# Side-chain swaps in an antibody against a DjlA domain protein

## The starting design

The starting design is an antibody Fv that sits across helices and a loop of its target, the co-chaperone DjlA N-terminal domain-containing protein from Cytophagales. Every structure and change in binding described here is a prediction, not a measurement.

Target sequence: MNTRSENSILIKLYYLTASADGRISENEKIFFKAMCEHEEISEDEVESTLPLLMSREEDEVMNECIKDLKTRSKKFQIEAVAWMATIANSDGFMAQEEWQLIYRLYNKEFSLDLSELLLIQKKHMKYCLKFKSMHAA

Starting design: VH: EVQLVESGGGLVQPGGSLRLSCAASGFTIRNDIIHWVRQAPGKGLEWVASIMPRVGKTSYADSVKGRFTISADTSKNTAYLQMNSLRAEDTAVYYCARQYVDRYFSRKGLDYWGQGTLVTVSS VL: DIQMTQSPSSLSASVGDRVTITCRASQSIRHYFAWYQQKPGKAPKLLIYSADSLESGVPSRFSGSRSGTDFTLTISSLQPEDFATYYCQQYRSYPLTFGQGTKVEIK

In silico complex, binder last:
């Protein structure tokens, strides 16, 4: 179970990832819903956090997010970056801006174990695809 | 049908004040961003101010900071622009416009506009 | 502040012509970019958002594209109702900024 601070980090990462090229796909929104269900992030937390991010400079949000993420366990860092990679790959491909952001975080900022990251991303992807199929309209 | 209707424009002397209203129908202003955009006679479009009513966040163009105040009354589904210390260069047609924001906060351009209200600042 | 430089300031064209209007942002705005049409005495109308997404109800002869910080509005076959002034706009950051406009006139 995440703290409210950890939930805030995940919401910030969604915003930064999904808006990296200036638009958010429907699949990215569905995968974000799946992450929120999995991590027990409430609709109220989302609705109180996301609108404030839209009014801020994205570099400021990014730097704050990296600073906050550095205070968390390596396990949480890997989980968080795996969620970013899963959401960014929701259409079966990743925009260059999204890939560059994910590479910066896992490799440059946190030196995360890539094998462990890919394993967790695979689990998150499986969860999100199941979630999407159950909520298909 | 989404509609925005501005009112409150008119003739005013320099240093005077006006309050513009933007009545919305067909959507709930709480969930989107409301902008004021002005157009001086024969000129282009200039953004003036914005409000995100859900969180109360406001933003202003430098040319109007300290003089103009944007607000919203979600119970009346109406946004307002209080304009104080008006100057000749504030003379323009003032439009209110909606910027749609979906639940997961992707946004697009200004998709609905009112027909505008004329503000003339002249002695 | 992000400056939007629109060109040309005006052009003359005939019905059926392919019309291209360009806009350059002074810094990266990614896809936070829109095109508007404005007819005399009327409010602007959104044509294109996210640089290349056509707004509902806008004819398919309108299209948008992006290359880096360069944005293009194309009208594939100009119609009589398309004679208007066109504005580009960035919505990445405040202050929101518009181009100066391009007036499209009948030849």
């Amino acid at each position: 179970m995440n703290t409210r601070s950890e939930n805030s980090i995940l919401i910030k990462l969604y915003y930064l990832t999904a808006s990296a090229d200036g638009r958010i796909s429907e699949n990215e929104k569905i995968f974000f819903k799946a992450m929120c269900e999995h991590e027990e992030i409430s609709e109220d937390e989302v609705e109180s956090t996301l609108p404030l991010l839209m009014s801020r400079e994205e570099d400021e949000v990014m730097n704050e997010c990296i600073k906050d993420l550095k205070t968390r366990s390596k396990k949480f860092q890997i989980e968080a970056v795996a969620w970013m990679a899963t959401i960014a790959n929701s259409d079966g491909f990743m925009a260059q801006e999204e890939w560059q952001l994910i590479y910066r975080l896992y490799n440059k900022e946190f030196s995360l174990d890539l094998s462990e990251l890919l394993l967790i991303q695979k689990k998150h992807m499986k969860y999100c695809l199941k979630f999407k199929s159950m909520h298909a309209a | 049908e989404v509609q925005l209707v501005e009112s409150g424009g008119g003739l005013v002397q320099p240093g005077g004040s006006l309050r513009l209203s933007c009545a919305a129908s067909g959507f709930t202003i709480r969930n989107d961003i409301i902008h004021w955009v002005r157009q001086a006679p024969g000129k282009g479009l200039e953004w003036v101010a914005s409000i995100m009513p859900r969180v109360g966040k406001t933003s202003y163009a430098d040319s109007v900071k300290g003089r103009f105040t944007i607000s919203a009354d979600t119970s009346k589904n109406t946004a307002y622009l209080q304009m104080n210390s008006l100057r000749a260069e504030d003379t323009a047609v003032y439009y209110c416009a909606r910027q749609y924001v979906d639940r997961y906060f992707s946004r697009k351009g200004l998709d609905y506009w009112g027909q505008g209200t004329l503000v003339t600042v002249s002695s | 502040d992000i400056q939007m430089t629109q060109s040309p300031s005006s052009l003359s064209a005939s019905v059926g012509d392919r019309v291209t209007i360009t806009c350059r942002a002074s810094q990266s705005i990614r896809h936070y970019f829109a095109w508007y049409q404005q007819k005399p005495g009327k409010a602007p109308k959104l044509l294109i958002y996210s640089a290349d997404s056509l707004e509902s109800g806008v004819p398919s002869r309108f299209s948008g594209s992006r290359s880096g910080t360069d944005f293009t509005l194309t009208i594939s076959s100009l119609q009589p109702e398309d004679f208007a002034t066109y504005y580009c706009q960035q919505y990445r950051s405040y202050p929101l900024t518009f181009g100066q406009g391009t007036k499209v006139e009948i030849k």

HC and LC mark the antibody's heavy and light chains, each numbered sequentially.

The heavy chain covers the helices. In CDR-H3, HC Tyr104 lies against target Lys29, Phe32 and Lys33, and HC Phe105 against target Leu50, Pro51 and Met54. The light chain meets the target loop from Ala20 to Arg23 and forms salt bridges with target Arg23 and Glu58. This design is the first running best.

## HC Val55 to Ile, HC Asp102 to Thr

Q: What do these swaps in CDR-H2 and CDR-H3 do?

A: Predicted affinity falls sharply. HC Val55 rests on target Pro51 and Leu52, while HC Asp102 pairs with target Lys29. Threonine cannot keep that salt bridge, a possible cost, but the new design has no reliable pose to check.

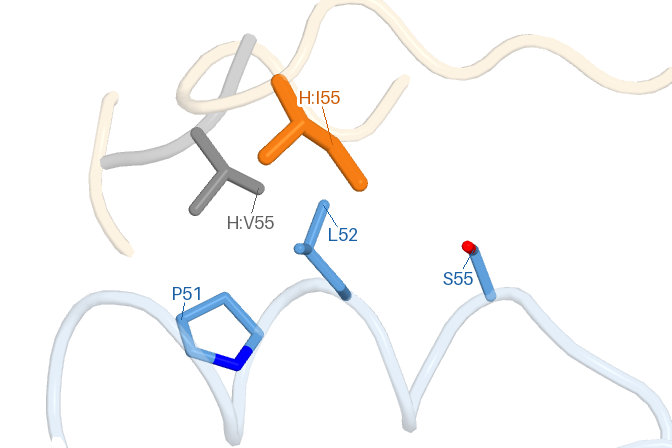
HC Val55 to Ile, with the old side chain gray, the new one orange, and target Pro51, Leu52 and Ser55 blue. In every panel, a dashed line is a polar contact in that particular model; some don't hold up in repeat predictions, and the text doesn't count them.

## HC Tyr104 to Trp, LC Tyr32 to His

Q: How do different rings fare in CDR-H3 and CDR-L1?

A: They lower predicted affinity. Tryptophan may crowd the site beside target Phe32, or histidine may cover target Gly22 less well than LC Tyr32 does. The new contacts are uncertain.

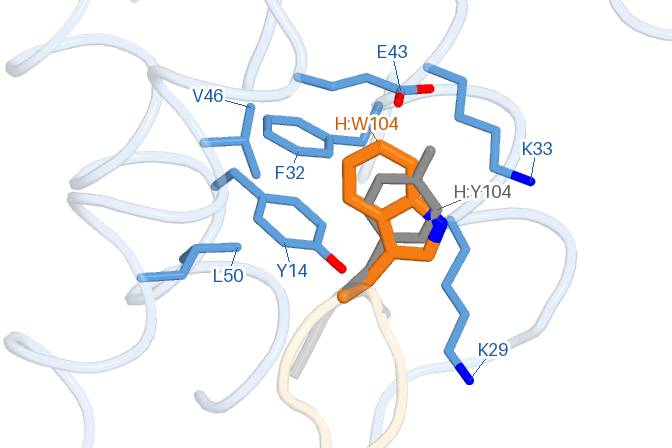
HC Tyr104 to Trp among target Tyr14, Lys29, Phe32 and Lys33.

## HC Tyr104 to Arg, LC Ser50 to Lys

Q: What if CDR-H3 and CDR-L2 gain positive charges?

A: Predicted affinity falls steeply. HC Tyr104 touches target Lys29 and Lys33, and LC Ser50 grazes target Arg23. Both swaps could therefore bring repulsion, though no dependable structure shows it.

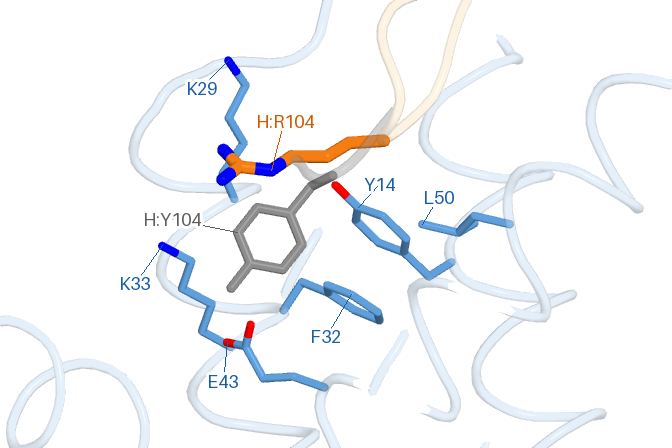
HC Tyr104 to Arg near target Lys29, Phe32 and Lys33.

## HC Arg107 to Leu, LC Arg92 to Lys

Q: What follows from replacing these CDR-H3 and CDR-L3 arginines?

A: Predicted affinity falls. HC Arg107 leans on target Met54, and LC Arg92 just reaches target Glu58. The new design cannot be placed with confidence, leaving the cause open.

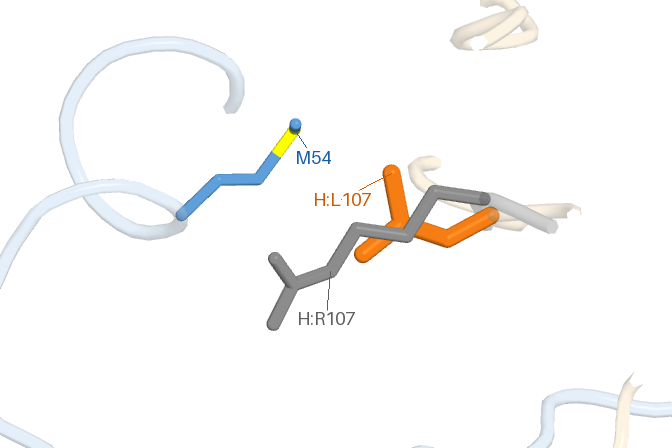
HC Arg107 to Leu beside target Met54.

## HC Val55 to Ile, HC Tyr104 to Gln

Q: How does a bulkier CDR-H2 residue combine with an amide in CDR-H3?

A: The pair lowers predicted affinity. Glutamine removes the ring lying against target Phe32, and isoleucine adds bulk near target Pro51. Without a trustworthy pose, either could be responsible.

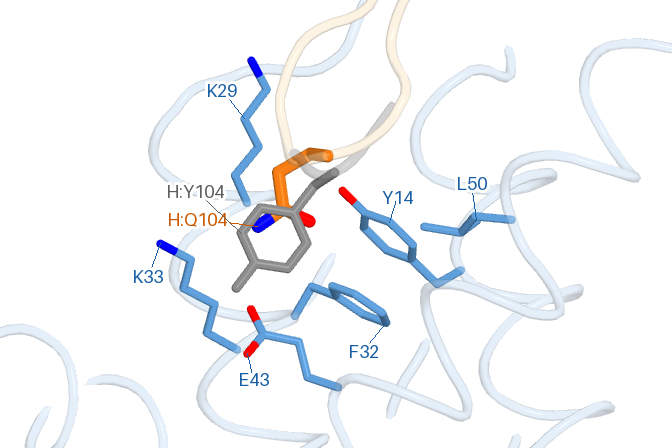
HC Tyr104 to Gln with target Tyr14, Lys29, Phe32 and Lys33.

## LC Arg30 to Lys, LC Asp52 to Glu

Q: What happens when CDR-L1 and CDR-L2 change shape but keep their charges?

A: Predicted affinity rises, and both swaps enter the running best. LC Lys30 keeps the salt bridge to target Glu58 and the hydrogen bond to the target Ala20 backbone, loses the bond to target Ser19, and adds contact with target Gly22. LC Glu52 still pairs with target Arg23. The altered reach may suit these charge pairs, but neither swap is tested alone.

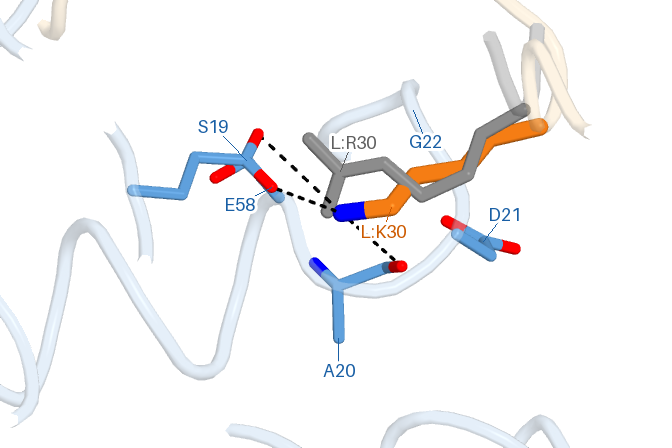
LC Arg30 to Lys beside target Ser19, Ala20, Gly22 and Glu58.

## HC Ser106 to Trp, LC His31 to Asp

Q: What about a large ring in CDR-H3 and an acid in CDR-L1?

A: Predicted affinity falls a long way. The small HC Ser106 fits against target Ile24, and LC His31 hydrogen-bonds to the backbone of target Asp21. Crowding by tryptophan and repulsion between the aspartates are plausible, although the new arrangement is unresolved.

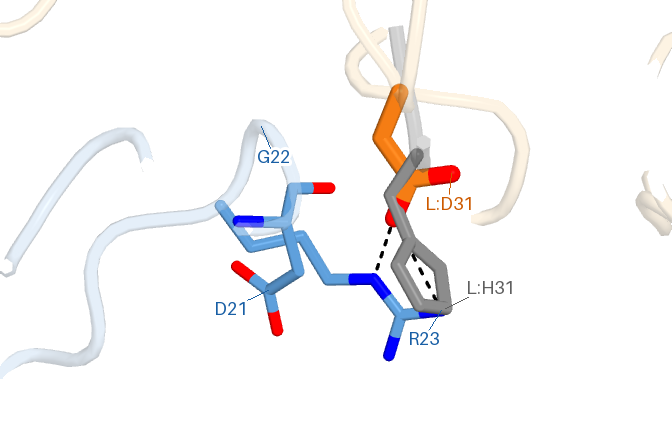
LC His31 to Asp beside target Asp21, Gly22 and Arg23.

## HC Ile33 to Leu, HC Ser106 to Leu

Q: How do leucines fare in CDR-H1 and CDR-H3?

A: Predicted affinity falls. HC Leu106 keeps contact with target Ile24 and adds target Tyr15 and Gly22. However, HC Leu33 loses a faint touch on target Met54, HC Phe105 leaves target Pro51, and HC Asp102 stops packing against target Lys29. Added bulk may disturb the neighbouring fit.

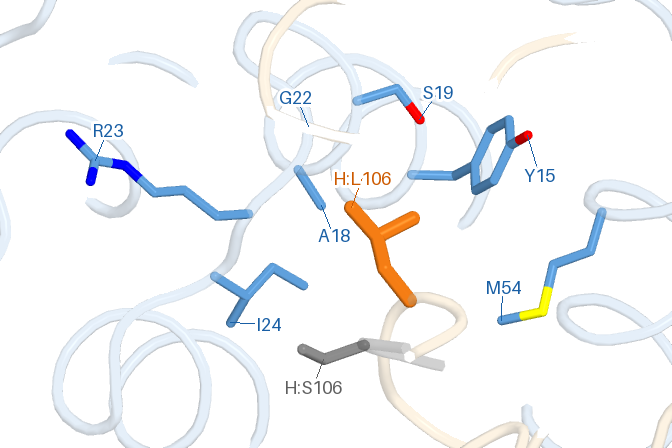
HC Ser106 to Leu among target Tyr15, Gly22 and Ile24.

## HC Arg54 to Gln, HC Phe105 to Met

Q: What if CDR-H2 gives up a charge and CDR-H3 a ring?

A: Predicted affinity rises sharply, making this the running best. HC Gln54 stays on target Pro51 but loses the salt bridge to target Glu47. HC Met105 retains contact with target Leu50, Pro51 and Met54 and adds target Tyr15. Flexible methionine may fit more easily than a rigid ring, though either swap could supply the gain.

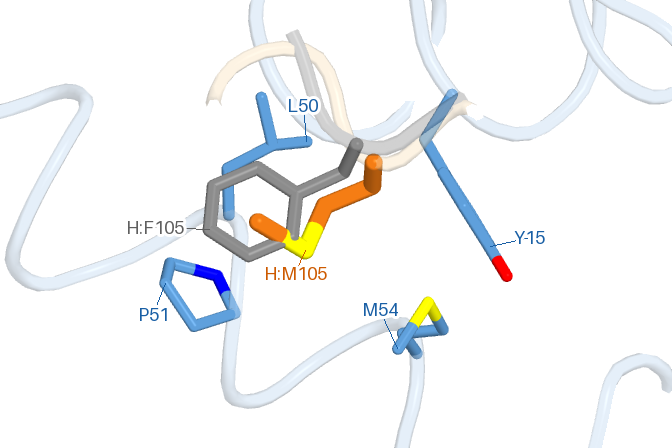
HC Phe105 to Met among target Tyr15, Leu50, Pro51 and Met54.

## HC Tyr104 to Phe, LC His31 to Tyr

Q: What comes of these ring swaps in CDR-H3 and CDR-L1?

A: Predicted affinity is about unchanged, so the running best stays. HC Phe104 keeps tyrosine's packing and its backbone hydrogen bond to target Tyr14, suggesting the hydroxyl is dispensable. LC Tyr31 keeps the backbone pairing with target Asp21 but loses histidine's side-chain hydrogen bond.

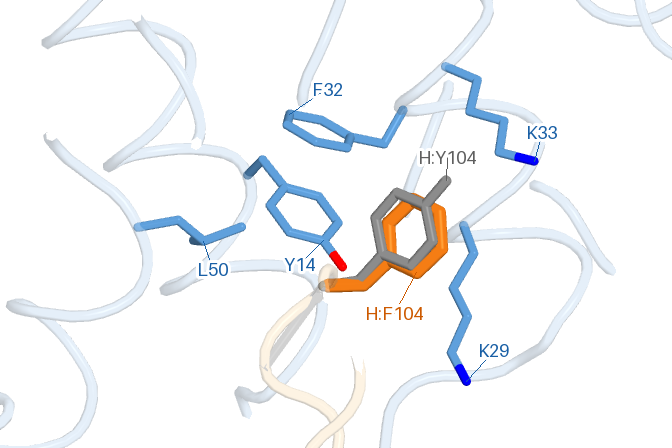
HC Tyr104 to Phe with target Tyr14, Lys29, Phe32 and Lys33.

## HC Tyr104 to Phe, LC Glu52 to Asp

Q: And the same phenylalanine with a shorter CDR-L2 acid?

A: Predicted affinity holds roughly level, and neither swap is kept. The ring's contacts persist, and either acid at LC position 52 reaches target Arg23.

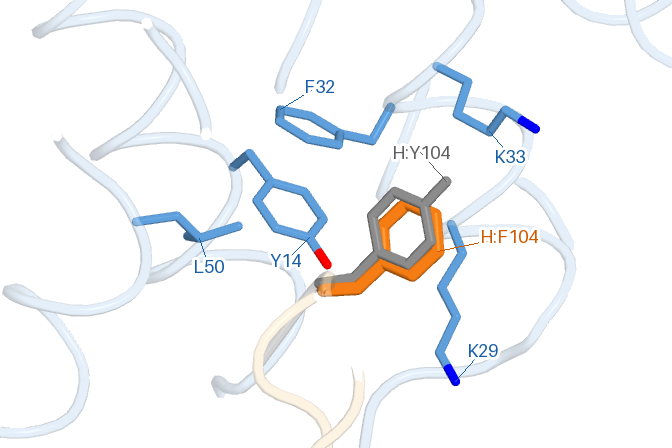
HC Tyr104 to Phe near target Tyr14, Phe32 and Leu50.

## HC Gln54 to Lys, LC His31 to Trp

Q: What do a charge in CDR-H2 and a larger ring in CDR-L1 bring?

A: They bring a fall in predicted affinity. HC Lys54 trades contact with target Pro51 for a salt bridge to target Glu47. LC Trp31 loses the hydrogen bonds to target Asp21 and contact with target Gly22, which may outweigh the new charge pair.

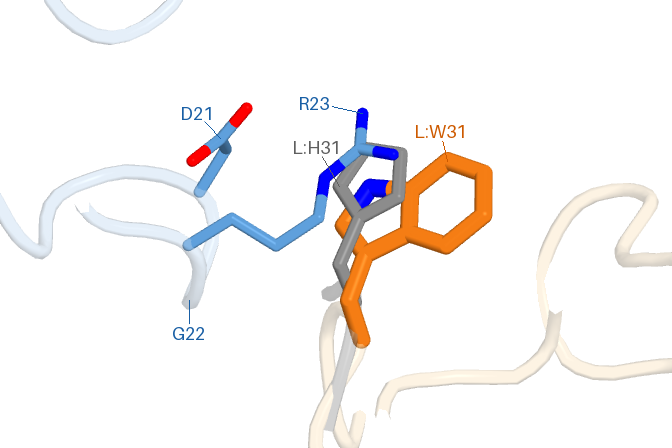
LC His31 to Trp beside target Asp21, Gly22 and Arg23.

## HC Tyr104 to Phe, HC Met105 to Gly

Q: What happens when adjacent CDR-H3 residues are trimmed?

A: Predicted affinity rises, and this becomes the running best. HC Phe104 holds the ring's contacts, while HC Gly105 only brushes the patch methionine covered. HC Gln54 gains a hydrogen bond to the target Glu47 backbone, and HC Met52 shifts from target Met54 to Ser55. Earlier designs with HC Phe104 change little, hinting, without proof, that glycine lets the loops settle differently.

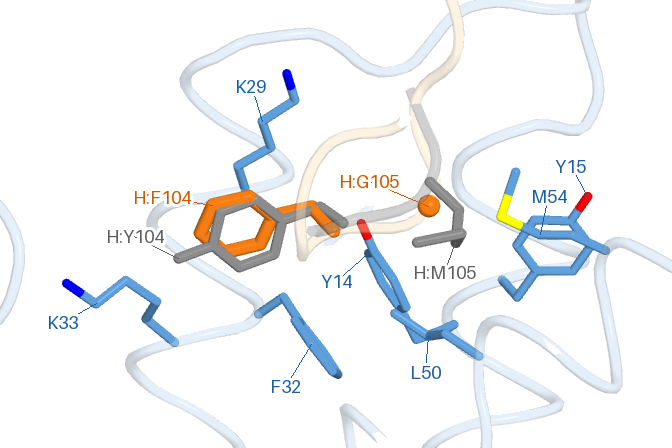
HC Tyr104 to Phe and HC Met105 to Gly with target Tyr15, Phe32, Leu50 and Met54.

## HC Phe104 to Gly, HC Ser106 to His

Q: How does CDR-H3 take another glycine along with a histidine?

A: Predicted affinity falls heavily. Glycine removes the ring from target Phe32, and histidine adds bulk beside target Ile24. Both could hurt, but no clear binding geometry emerges.

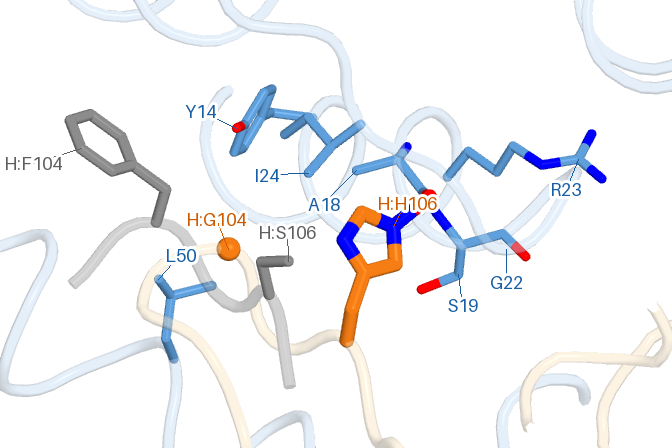
HC Phe104 to Gly and HC Ser106 to His near target Tyr14, Ile24 and Leu50.

## HC Val101 to Leu, HC Gly105 to Ser

Q: What do slightly larger CDR-H3 residues do?

A: The fall in predicted affinity is large. HC Leu101 touches target Met54 as valine does, HC Ser105 meets target Tyr15 and Met54, and HC Arg103 gains a salt bridge to target Glu47. These contacts do not explain the loss.

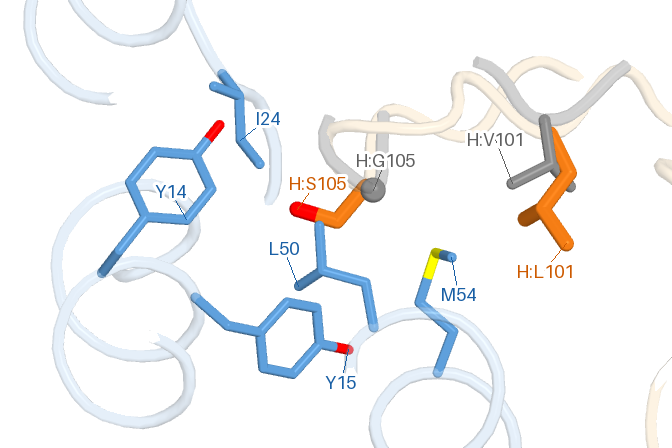
HC Gly105 to Ser and HC Val101 to Leu near target Tyr15, Leu50 and Met54.

## HC Arg103 to Leu, LC Lys30 to Tyr

Q: What if CDR-H3 and CDR-L1 shed positive charges?

A: Predicted affinity falls. HC Leu103 removes a like charge near target Lys33 but makes little contact. LC Tyr30 touches target Asp21 and Glu97 while giving up the salt bridge to target Glu58 and the hydrogen bond to target Ala20, a likely cost.

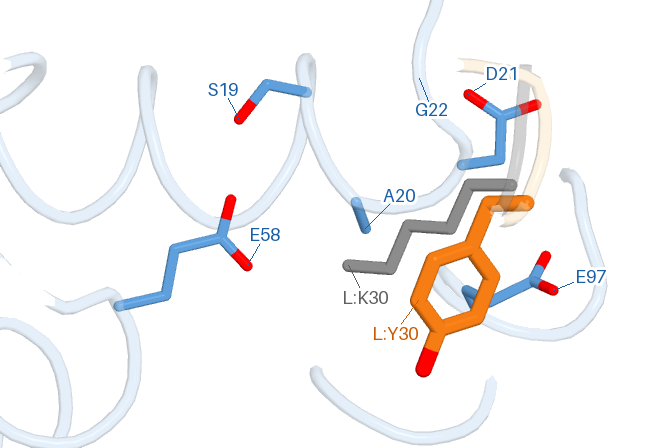
LC Lys30 to Tyr with target Ala20, Asp21, Glu58 and Glu97.

## HC Ser106 to Arg, LC Lys30 to Arg

Q: How do arginines fare in CDR-H3 and CDR-L1?

A: Predicted affinity falls sharply. The pose is uncertain, but the starting design accommodates LC Arg30 beside target Glu58, so crowding by HC Arg106 near target Ile24 seems the likelier cause.

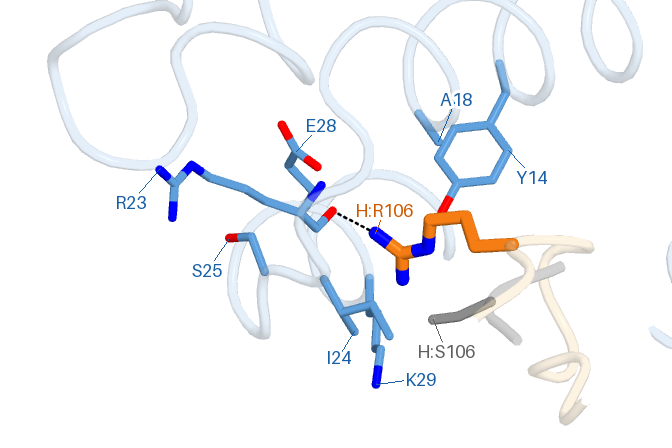
HC Ser106 to Arg near target Arg23, Ile24 and Lys29.

## The final design

The best design overall carries HC Arg54 to Gln, HC Tyr104 to Phe, HC Phe105 to Gly, LC Arg30 to Lys and LC Asp52 to Glu. Its modelled interface is confident, and its predicted affinity is far above the starting design's.

Final design: VH: EVQLVESGGGLVQPGGSLRLSCAASGFTIRNDIIHWVRQAPGKGLEWVASIMPQVGKTSYADSVKGRFTISADTSKNTAYLQMNSLRAEDTAVYYCARQYVDRFGSRKGLDYWGQGTLVTVSS VL: DIQMTQSPSSLSASVGDRVTITCRASQSIKHYFAWYQQKPGKAPKLLIYSAESLESGVPSRFSGSRSGTDFTLTISSLQPEDFATYYCQQYRSYPLTFGQGTKVEIK

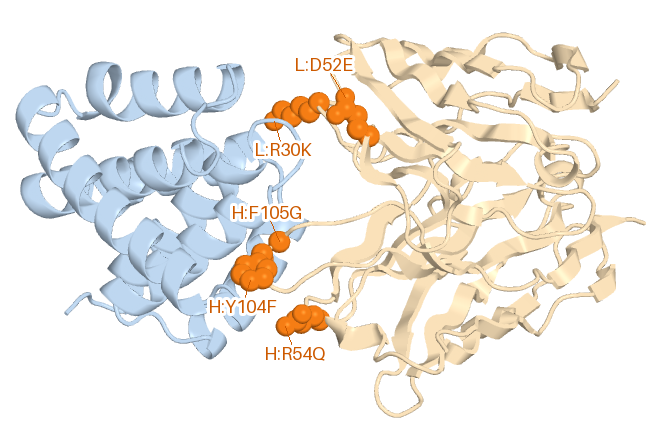
The final complex, with the target pale blue, the antibody pale orange and side chains that differ from the start as orange spheres.

## What this target wants

Because the swaps come in pairs, preferences at single positions are inferences. On the helices, the predictions favor phenylalanine or tyrosine at HC 104, against target Lys29, Phe32 and Lys33, followed by glycine at HC 105 and a small serine at HC 106. Neutral glutamine suits HC 54, while the retained HC Val55, Val101 and Asp102 meet target Pro51, Met54 and Lys29 respectively.

Around the target loop, they favor lysine at LC 30 for target Glu58, either acid at LC 52 for target Arg23, and histidine or tyrosine at LC 31 to preserve backbone pairing with target Asp21.

The predictions argue against enlarging HC 106, removing or expanding the ring at HC 104, and putting aspartate or tryptophan at LC 31. An extra contact or salt bridge does not guarantee higher predicted affinity.